# Antibody Fv substitutions against an ArsR family regulator

The target is a bacterial ArsR family transcriptional regulator.

Target sequence: MNQLINLFKAFSDLNRLRVLAALSQHEELCACQITELLAITPASVSRHMNILISAHLVESRKEGRWVYYRLNRQNKQVNELVNWVMREFENDPAATETKERMAEILQYTPESLCQKQRQTSCSHKK

Starting Fv, numbered sequentially along each chain: VH: QVQLQQPGAELVKPGASVKLSCKASGYTFTRSLMNWVKQRPGQGLEWIGNVLTLSGVSNYNEKFKNKATLTVDTSSSTAYMQLSSLTSDDSAFYYCVRRGVDSKLYWGQGTLVTVSA VL: EIVMTQAAPSVPVTPGESVSISCRSSKSLLNSNGYNMLNWFLQRPGQSPQLLIYRASNRFSGVPDRFSGSGSETAFTLRTSRVEAEDVGVYYCMQLREPPYTFGSGTKLELK

The two are predicted to dock like this:
């Protein structure tokens, strides 16, 4: 029951649906690409990703100081649910926006994007 | 209600540089791509490049890669384009153009740059 | 790069009649999501360009319903019925499929 509740809670947010849609179309994305996609604070991005990881929808890996995310495809029944949710999301204008936004973001290397985001954050001062 | 405010005109000398501003309002600045477009009389419209307004990462038309530099200031919701080593061929209208949802383009009023000795 | 062609540099028209303006691309503008990435703009004398049609067939908010867009892949048409004096200007198509983004040379609408 708690596992099922956590799964549905993970789907119940527009930004998390955007992340799932992006990861459904692209095998793996870096944290900087997701930050650019969502355009919210790094703390809020981290919170959303932790919710998705805790629900076993997303997994992460670290490569040096870079964090990468992908869909967790190990559970067949959960995969079928994710696929159904993504098909329903495709009818929403936000899904179109996400696809167009990701196509723009992917024109840049993850390294260049992550490097620029660090510079912008430093100049803004916490 | 999207507004892109550009200064109306800039008069500059050959060989100098100019920095054009585009102040955005009426939308979330960091969630939209900002484009820049050149229009010379009789030469039509040319895409200069664009910038991701959160990170400031730019993509340029090869024709303008050594002419234009695109930057952003997120705290003021302002995009900038610097044009360097100005010549008479750089005399034109320059537009900032927001690429919004569904690839709707929202045009600024343009800045007329005149390069004159 | 994608070449955008507007074969007619001008189109004379009688007020109150309809007109069609053509635009062709050297490559399909259909993206992987099934959308034709073409916009139409009007530039009236002394003004900046203004959006009329996005994604080939969608009318922008506030644009009169006498304007419509059609076409797919490499051939696109902008139509306006009941042409009015305020419709005078240069009509441009622009592809947003891939950089460098490119424009047609424009078609000037002239009233007789």
């Amino acid at each position: 029951m708690n596992q099922l509740i956590n799964l549905f809670k993970a789907f119940s947010d527009l930004n998390r649906l955007r992340v799932l849609a992006a990861l459904s179309q692209h095998e793996e994305l870096c944290a900087c690409q997701i930050t650019e996609l969502l355009a919210i604070t790094p703390a809020s991005v981290s919170r959303h990703m932790n919710i998705l990881i805790s629900a076993h929808l997303v997994e992460s890996r670290k490569e040096g100081r870079w964090v990468y995310y992908r869909l967790n495809r190990q559970n067949k029944q959960v995969n079928e649910l994710v696929n159904w949710v993504m098909r329903e999301f495709e009818n929403d204008p936000a899904a179109t926006e996400t696809k167009e936004r990701m196509a723009e973001i992917l024109q840049y290397t993850p390294e260049s994007l992550c490097q620029k985001q660090r510079q912008t954050s430093c100049s803004h001062k916490k | 209600q999207v507004q892109l405010q550009q200064p109306g005109a800039e008069l500059v000398k050959p060989g100098a540089s100019v920095k054009l501003s585009c102040k955005a309002s009426g939308y979330t600045f960091t969630r939209s791509l900002m484009n820049w477009v050149k229009q010379r009389p009789g030469q039509g419209l040319e895409w200069i490049g664009n910038v991701l307004t959160l990170s400031g990462v730019s993509n340029y038309n090869e024709k303008f890669k050594n002419k234009a530099t695109l930057t952003v200031d997120t705290s003021s919701s302002t995009a900038y384009m610097q044009l360097s080593s100005l010549t008479s061929d750089d005399s034109a209208f320059y537009y900032c153009v927001r690429r919004g949802v569904d690839s709707k383009l929202y045009w600024g009023q343009g800045t007329l740059v005149t390069v004159s000795a | 790069e994608i070449v955008m062609t507007q074969a007619a540099p001008s189109v004379p028209v009688t007020p109150g009649e309809s007109v069609s303006i053509s635009c062709r691309s050297s490559k399909s503008l259909l993206n992987s999501n099934g959308y034709n990435m073409l916009n139409w703009f009007l530039q009236r004398p002394g003004q900046s360009p203004q959006l009329l049609i996005y994604r080939a067939s969608n009318r922008f908010s506030g644009v009169p319903d006498r304007f419509s867009g059609s076409g797919s892949e490499t051939a696109f048409t902008l139509r306006t019925s009941r042409v009015e004096a305020e419709d005078v200007g240069v009509y441009y198509c622009m592809q947003l499929r891939e950089p460098p983004y490119t424009f047609g040379s424009g078609t000037k609408l002239e009233l007789k």

All structures and outcomes here are computed predictions, and none has been tested experimentally.

## Heavy-chain V57Y and S58P

Together, V57Y and S58P are predicted to impair binding relative to the starting baseline. In CDR-H2, Val57 rests against the target's Tyr108, Leu113 and Lys116, while Ser58 grazes Tyr108. The mutant has no reliable placement on the target. Tyrosine may crowd the site, or proline may distort the backbone.

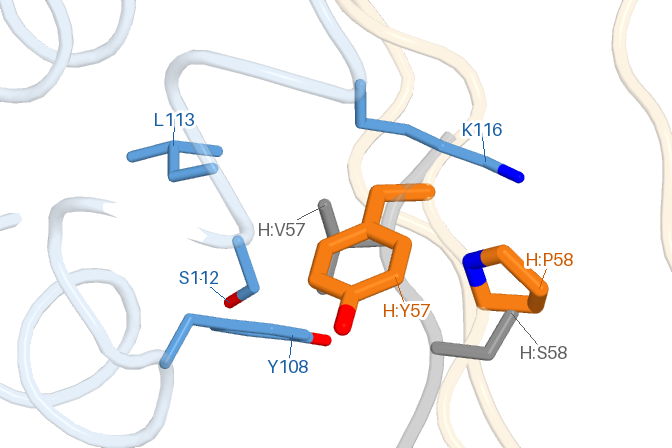
Heavy-chain V57Y and S58P near target Tyr108, Ser112, Leu113 and Lys116, with old side chains gray, new ones orange and target residues blue. Only one of the repeated predictions is pictured each time, with dashes for its possible hydrogen bonds; the text counts only contacts that most of the models share.

## Heavy-chain G100N and light-chain Y35S

This pair is predicted to impair binding. Heavy-chain Gly100, in CDR-H3, only brushes target Glu100, and light-chain Tyr35, in CDR-L1, makes no consistent target contact. The mutant's position is uncertain, and such sparse contacts do not explain the result.

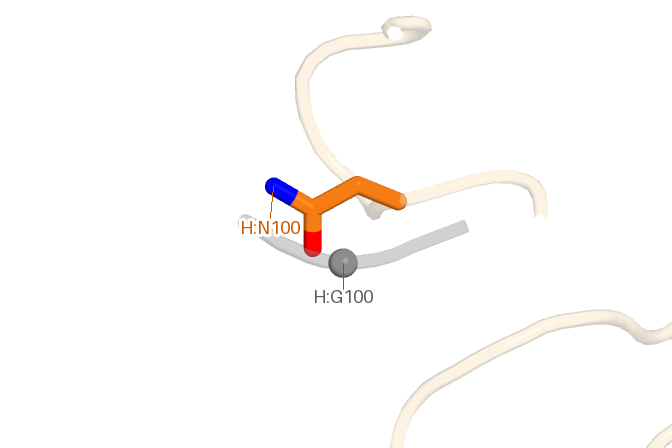
Heavy-chain G100N, with no target residue near enough to draw.

## Heavy-chain V57W

On its own, V57W is predicted to impair binding. Valine's contacts with target Tyr108, Leu113 and Lys116 give way to an unresolved binding mode. As tyrosine also fared poorly here, the space may be too tight for a large aromatic ring.

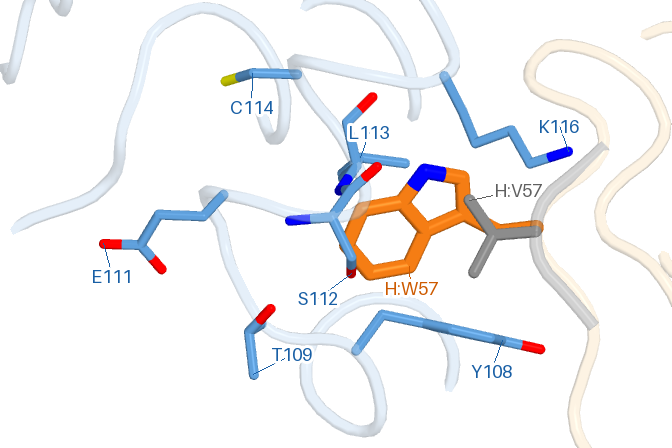
Heavy-chain V57W, overlaid on the baseline pose, amid target residues including Tyr108, Ser112, Leu113 and Lys116.

## Heavy-chain L54I and V57I

The double isoleucine mutant is predicted to impair binding. In the baseline, CDR-H2 Leu54 lies against target Thr35, Glu36 and Ala39, and Val57 against Tyr108, Leu113 and Lys116. Both substitutions stay hydrophobic, yet no dependable complex emerges. Shape may matter, since isoleucine branches nearer the backbone than leucine, but neither change is isolated.

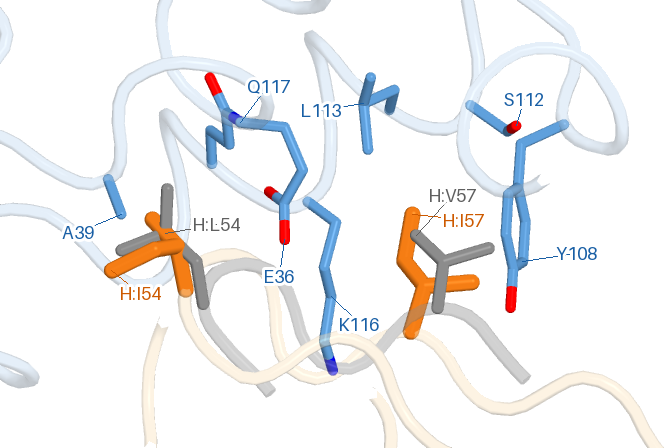
Heavy-chain L54I and V57I near target Glu36, Ala39, Tyr108, Leu113 and Lys116.

## Light-chain Y35F and R55Y

Combining Y35F with R55Y is predicted to impair binding and leaves the docking uncertain. Tyr35 has no lasting target contact, while CDR-L2 Arg55 skims target Thr96 and Glu100. Removing a positive charge near that glutamate could be costly, though the lost Tyr35 hydroxyl may also matter.

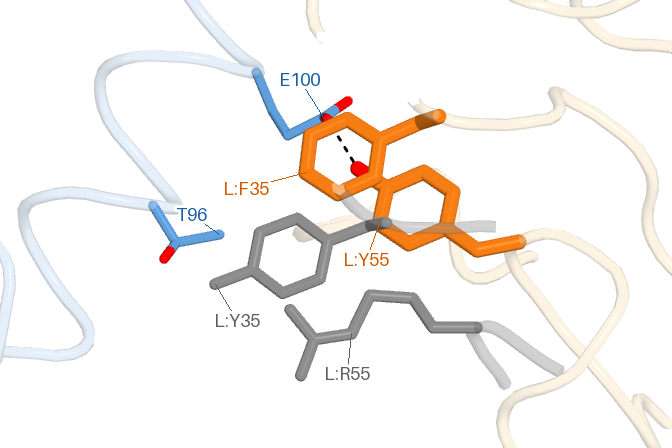
Light-chain Y35F and R55Y with target Thr96 and Glu100.

## Heavy-chain L52Q

L52Q is predicted to impair binding. Leu52, in CDR-H2, nestles against target Glu36 and Tyr108, whereas the glutamine mutant cannot be placed with confidence. A polar amide is probably a poor replacement for leucine's compact, nonpolar surface beside the tyrosine ring.

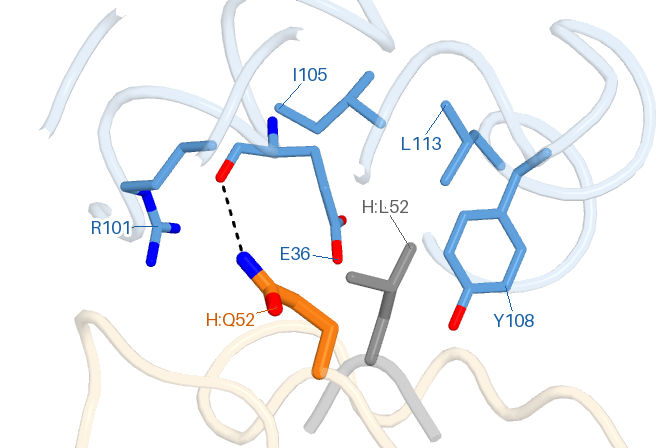
Heavy-chain L52Q among target Glu36, Arg101, Ile105, Tyr108 and Leu113.

## Heavy-chain L54F

L54F is predicted to improve binding greatly, and this mutant becomes the baseline. Phenylalanine keeps leucine's contacts with target Thr35, Glu36 and Ala39 and also reaches Ile40. The broad ring likely covers more nonpolar surface where this target helix runs into a loop. Elsewhere, heavy-chain Val101 gains contact with target Thr96.

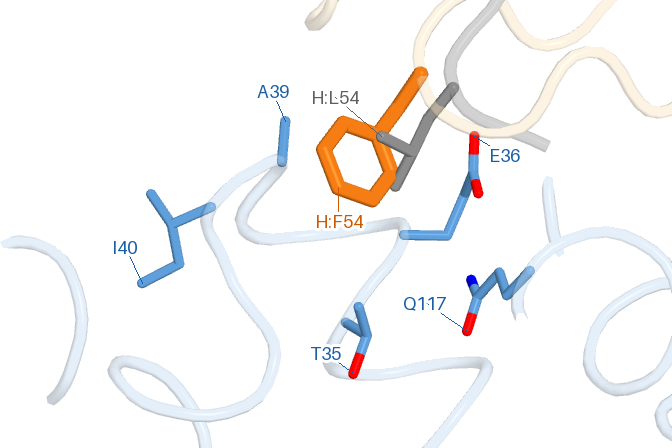
Heavy-chain L54F beside target Thr35, Glu36, Ala39, Ile40 and Gln117.

## Heavy-chain L33H and F54L

This mutant is predicted to impair binding severely, so the baseline keeps Phe54. CDR-H1 Leu33 leans on target Glu104, and Phe54 covers Thr35, Glu36, Ala39 and Ile40. After the substitutions, no trustworthy pose remains. Reverting to leucine presumably surrenders the ring's benefit, which obscures any separate effect of histidine.

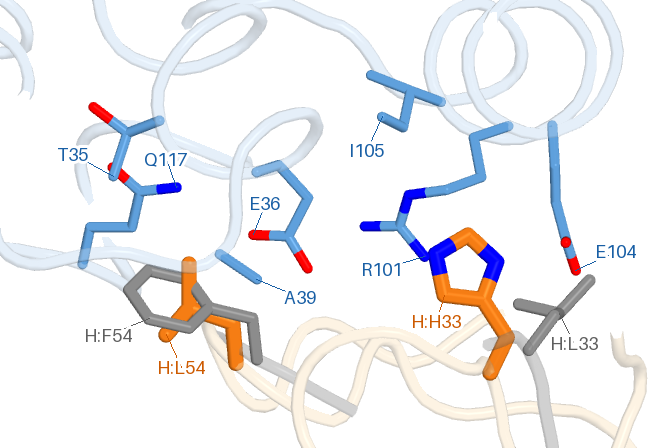
Heavy-chain L33H and F54L near target Thr35, Glu36, Ala39 and Glu104.

## Heavy-chain V57I and light-chain P99L

These substitutions are predicted to improve binding, and both are carried forward. Heavy-chain Ile57 retains valine's contacts with target Tyr108, Leu113 and Lys116 and adds Ser112, plausibly filling space with one extra carbon. In CDR-L3, Leu99 meets target Gln107 as proline did.

Nearby, heavy-chain Asn59 gains hydrogen bonds to target Gln107 and Tyr108, while heavy-chain Asn50 loses its bond to Tyr108. V57I fared worse alongside L54I, so its value may depend on its neighbors, and its share here is not isolated.

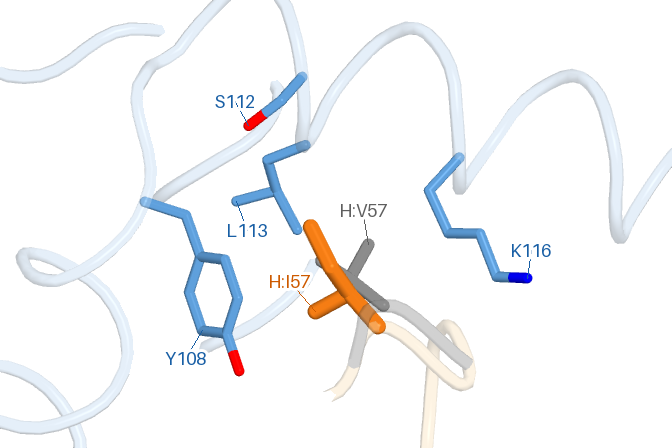
Heavy-chain V57I against target Tyr108, Ser112, Leu113 and Lys116.

## Heavy-chain T30V and D102K

With T30V and D102K, the mutant is predicted to improve binding and replaces the baseline. CDR-H1 Thr30 only grazes target Ala39 and Arg101, whereas valine settles against Ala39. In CDR-H3, Lys102 preserves the backbone hydrogen bond to target Glu100 and removes the like-charge pairing that aspartate made with it. Better nonpolar contact and less repulsion could both contribute.

The gain comes despite heavy-chain Arg31 losing its packing with target Arg18 and its hydrogen bond to the Leu38 backbone. Heavy-chain Asn59 also loses its bond to target Gln107.

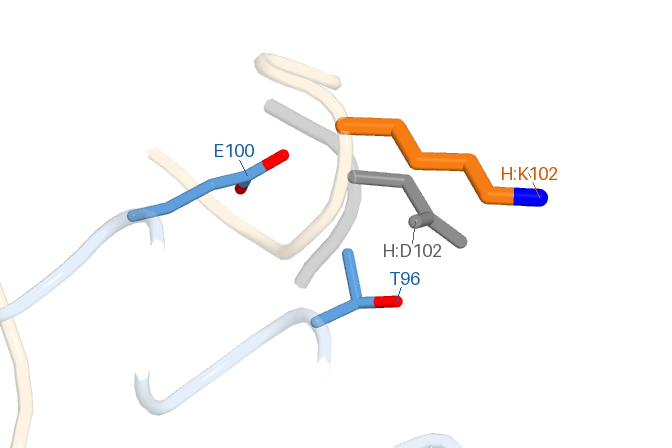
Heavy-chain D102K near target Thr96 and Glu100.

## Heavy-chain L52Y

L52Y is predicted to impair binding sharply. Leu52 now sits among target Glu36, Ile105 and Tyr108, and the tyrosine mutant finds no convincing pose. Taken with the glutamine result, this suggests a snug site that tolerates neither added polarity nor added bulk well.

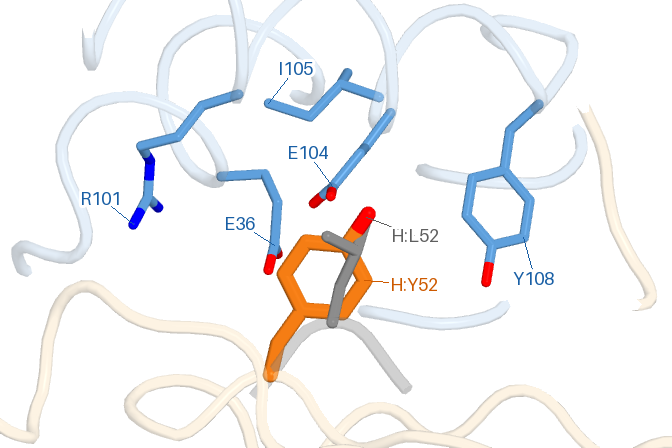
Heavy-chain L52Y among target Glu36, Arg101, Glu104, Ile105 and Tyr108.

## Heavy-chain N59T and R99K, light-chain L99P

The triple mutant is predicted to improve binding and is adopted as the baseline. In CDR-H2, Asn59 lies against target Tyr108 and hydrogen bonds to it. Thr59 keeps hydrogen bonding, now also through the backbone. CDR-H3 Lys99 maintains arginine's salt bridge to target Glu104, and the restored light-chain Pro99, like leucine, only brushes target Gln107. The backbone bond may help, but the substitutions cannot be credited separately.

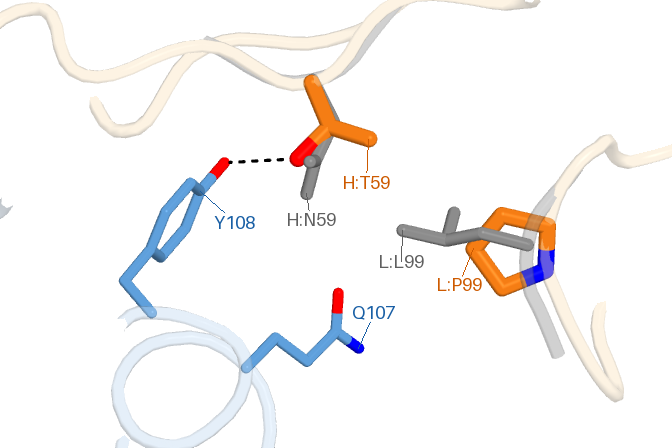
Heavy-chain N59T and light-chain L99P near target Gln107 and Tyr108.

## Heavy-chain G56K and light-chain N33R

Pairing G56K with N33R is predicted to impair binding heavily. CDR-H2 Gly56 skims target Lys116, while its replacement contacts Thr120. In CDR-L1, Asn33 lightly touches target Lys99, and arginine presses against it. Heavy-chain Phe54 gains contact with target Gln117, but heavy-chain Thr59 loses its backbone bond to Tyr108. That loss, or adding positive charges near target lysines, may outweigh the extra contact.

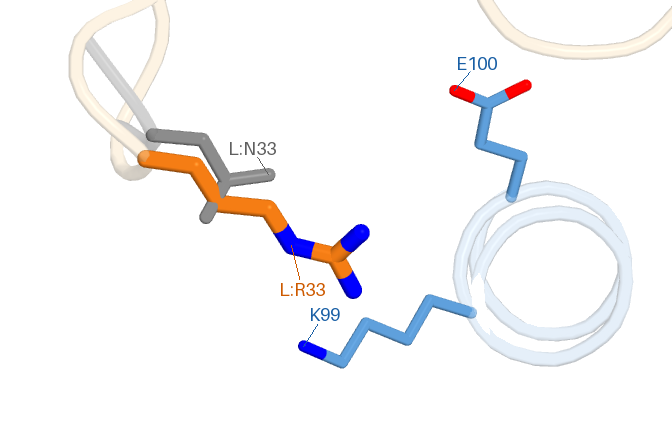
Light-chain N33R beside target Lys99 and Glu100.

## Heavy-chain N50D and V101L

Predicted binding is essentially unchanged by N50D and V101L, and neither is kept. CDR-H2 Asp50 remains at the fringe of target Tyr108, like asparagine. CDR-H3 Leu101 meets the same target Thr96 and Glu97 as valine, so the larger side chain appears to add little.

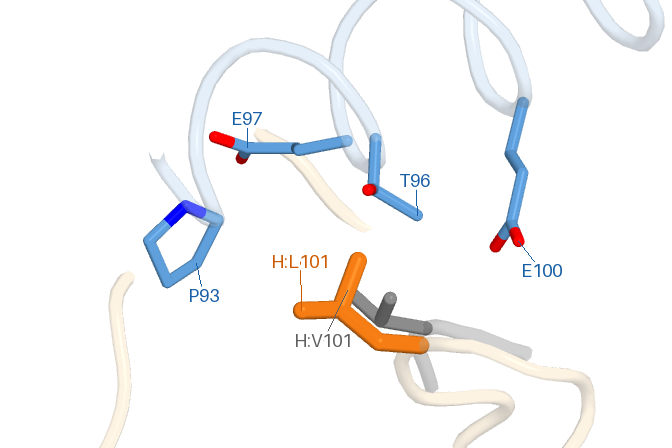
Heavy-chain V101L near target Pro93, Thr96, Glu97 and Glu100.

## The resulting design

The best design carries heavy-chain T30V, L54F, V57I, N59T, R99K and D102K, with the original light chain. It has a confidently modelled interface and is predicted to bind far better than the starting Fv.

Final Fv: VH: QVQLQQPGAELVKPGASVKLSCKASGYTFVRSLMNWVKQRPGQGLEWIGNVLTFSGISTYNEKFKNKATLTVDTSSSTAYMQLSSLTSDDSAFYYCVRKGVKSKLYWGQGTLVTVSA VL: EIVMTQAAPSVPVTPGESVSISCRSSKSLLNSNGYNMLNWFLQRPGQSPQLLIYRASNRFSGVPDRFSGSGSETAFTLRTSRVEAEDVGVYYCMQLREPPYTFGSGTKLELK

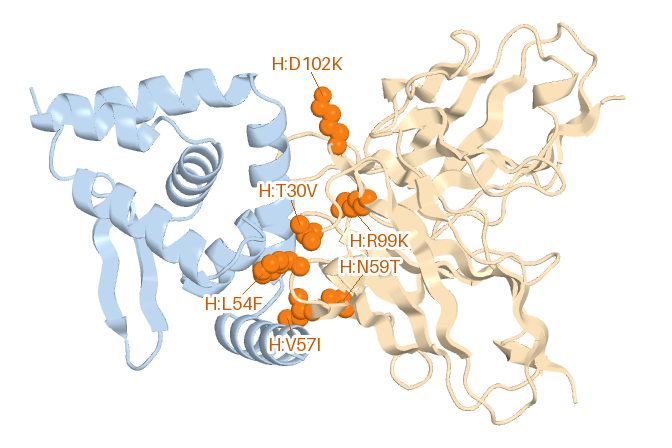
The final complex, with the target pale blue, the binder pale orange and side chains that differ from the start as orange spheres.

## What this target wants from a binder

The predictions favor an interface built around CDR-H2. The clearest preference is for heavy-chain Phe54, an aromatic ring over target Thr35, Glu36, Ala39 and Ile40. Heavy-chain Leu52 and Ile57 supply medium-sized aliphatic side chains around target Tyr108, while polar heavy-chain Ser55 and Thr59 hydrogen bond to target Glu36 and Tyr108, respectively. Small nonpolar heavy-chain Val30 and Val101 meet target Ala39 and the Thr96–Glu97 patch.

Along the target's acidic helix, the predictions favor positive partners. Heavy-chain Arg31 forms a salt bridge with target Glu97, heavy-chain Lys99 with Glu104, and light-chain Arg55 with Glu100. Heavy-chain Lys102 bonds to that same glutamate through its backbone without aspartate's like charge.

The predictions disfavor glutamine or tyrosine at heavy-chain 52, large aromatics at heavy-chain 57 and giving up the ring at heavy-chain 54. More tentatively, since the substitutions came as a pair, they disfavor added positive charge near target Lys99 and Lys116.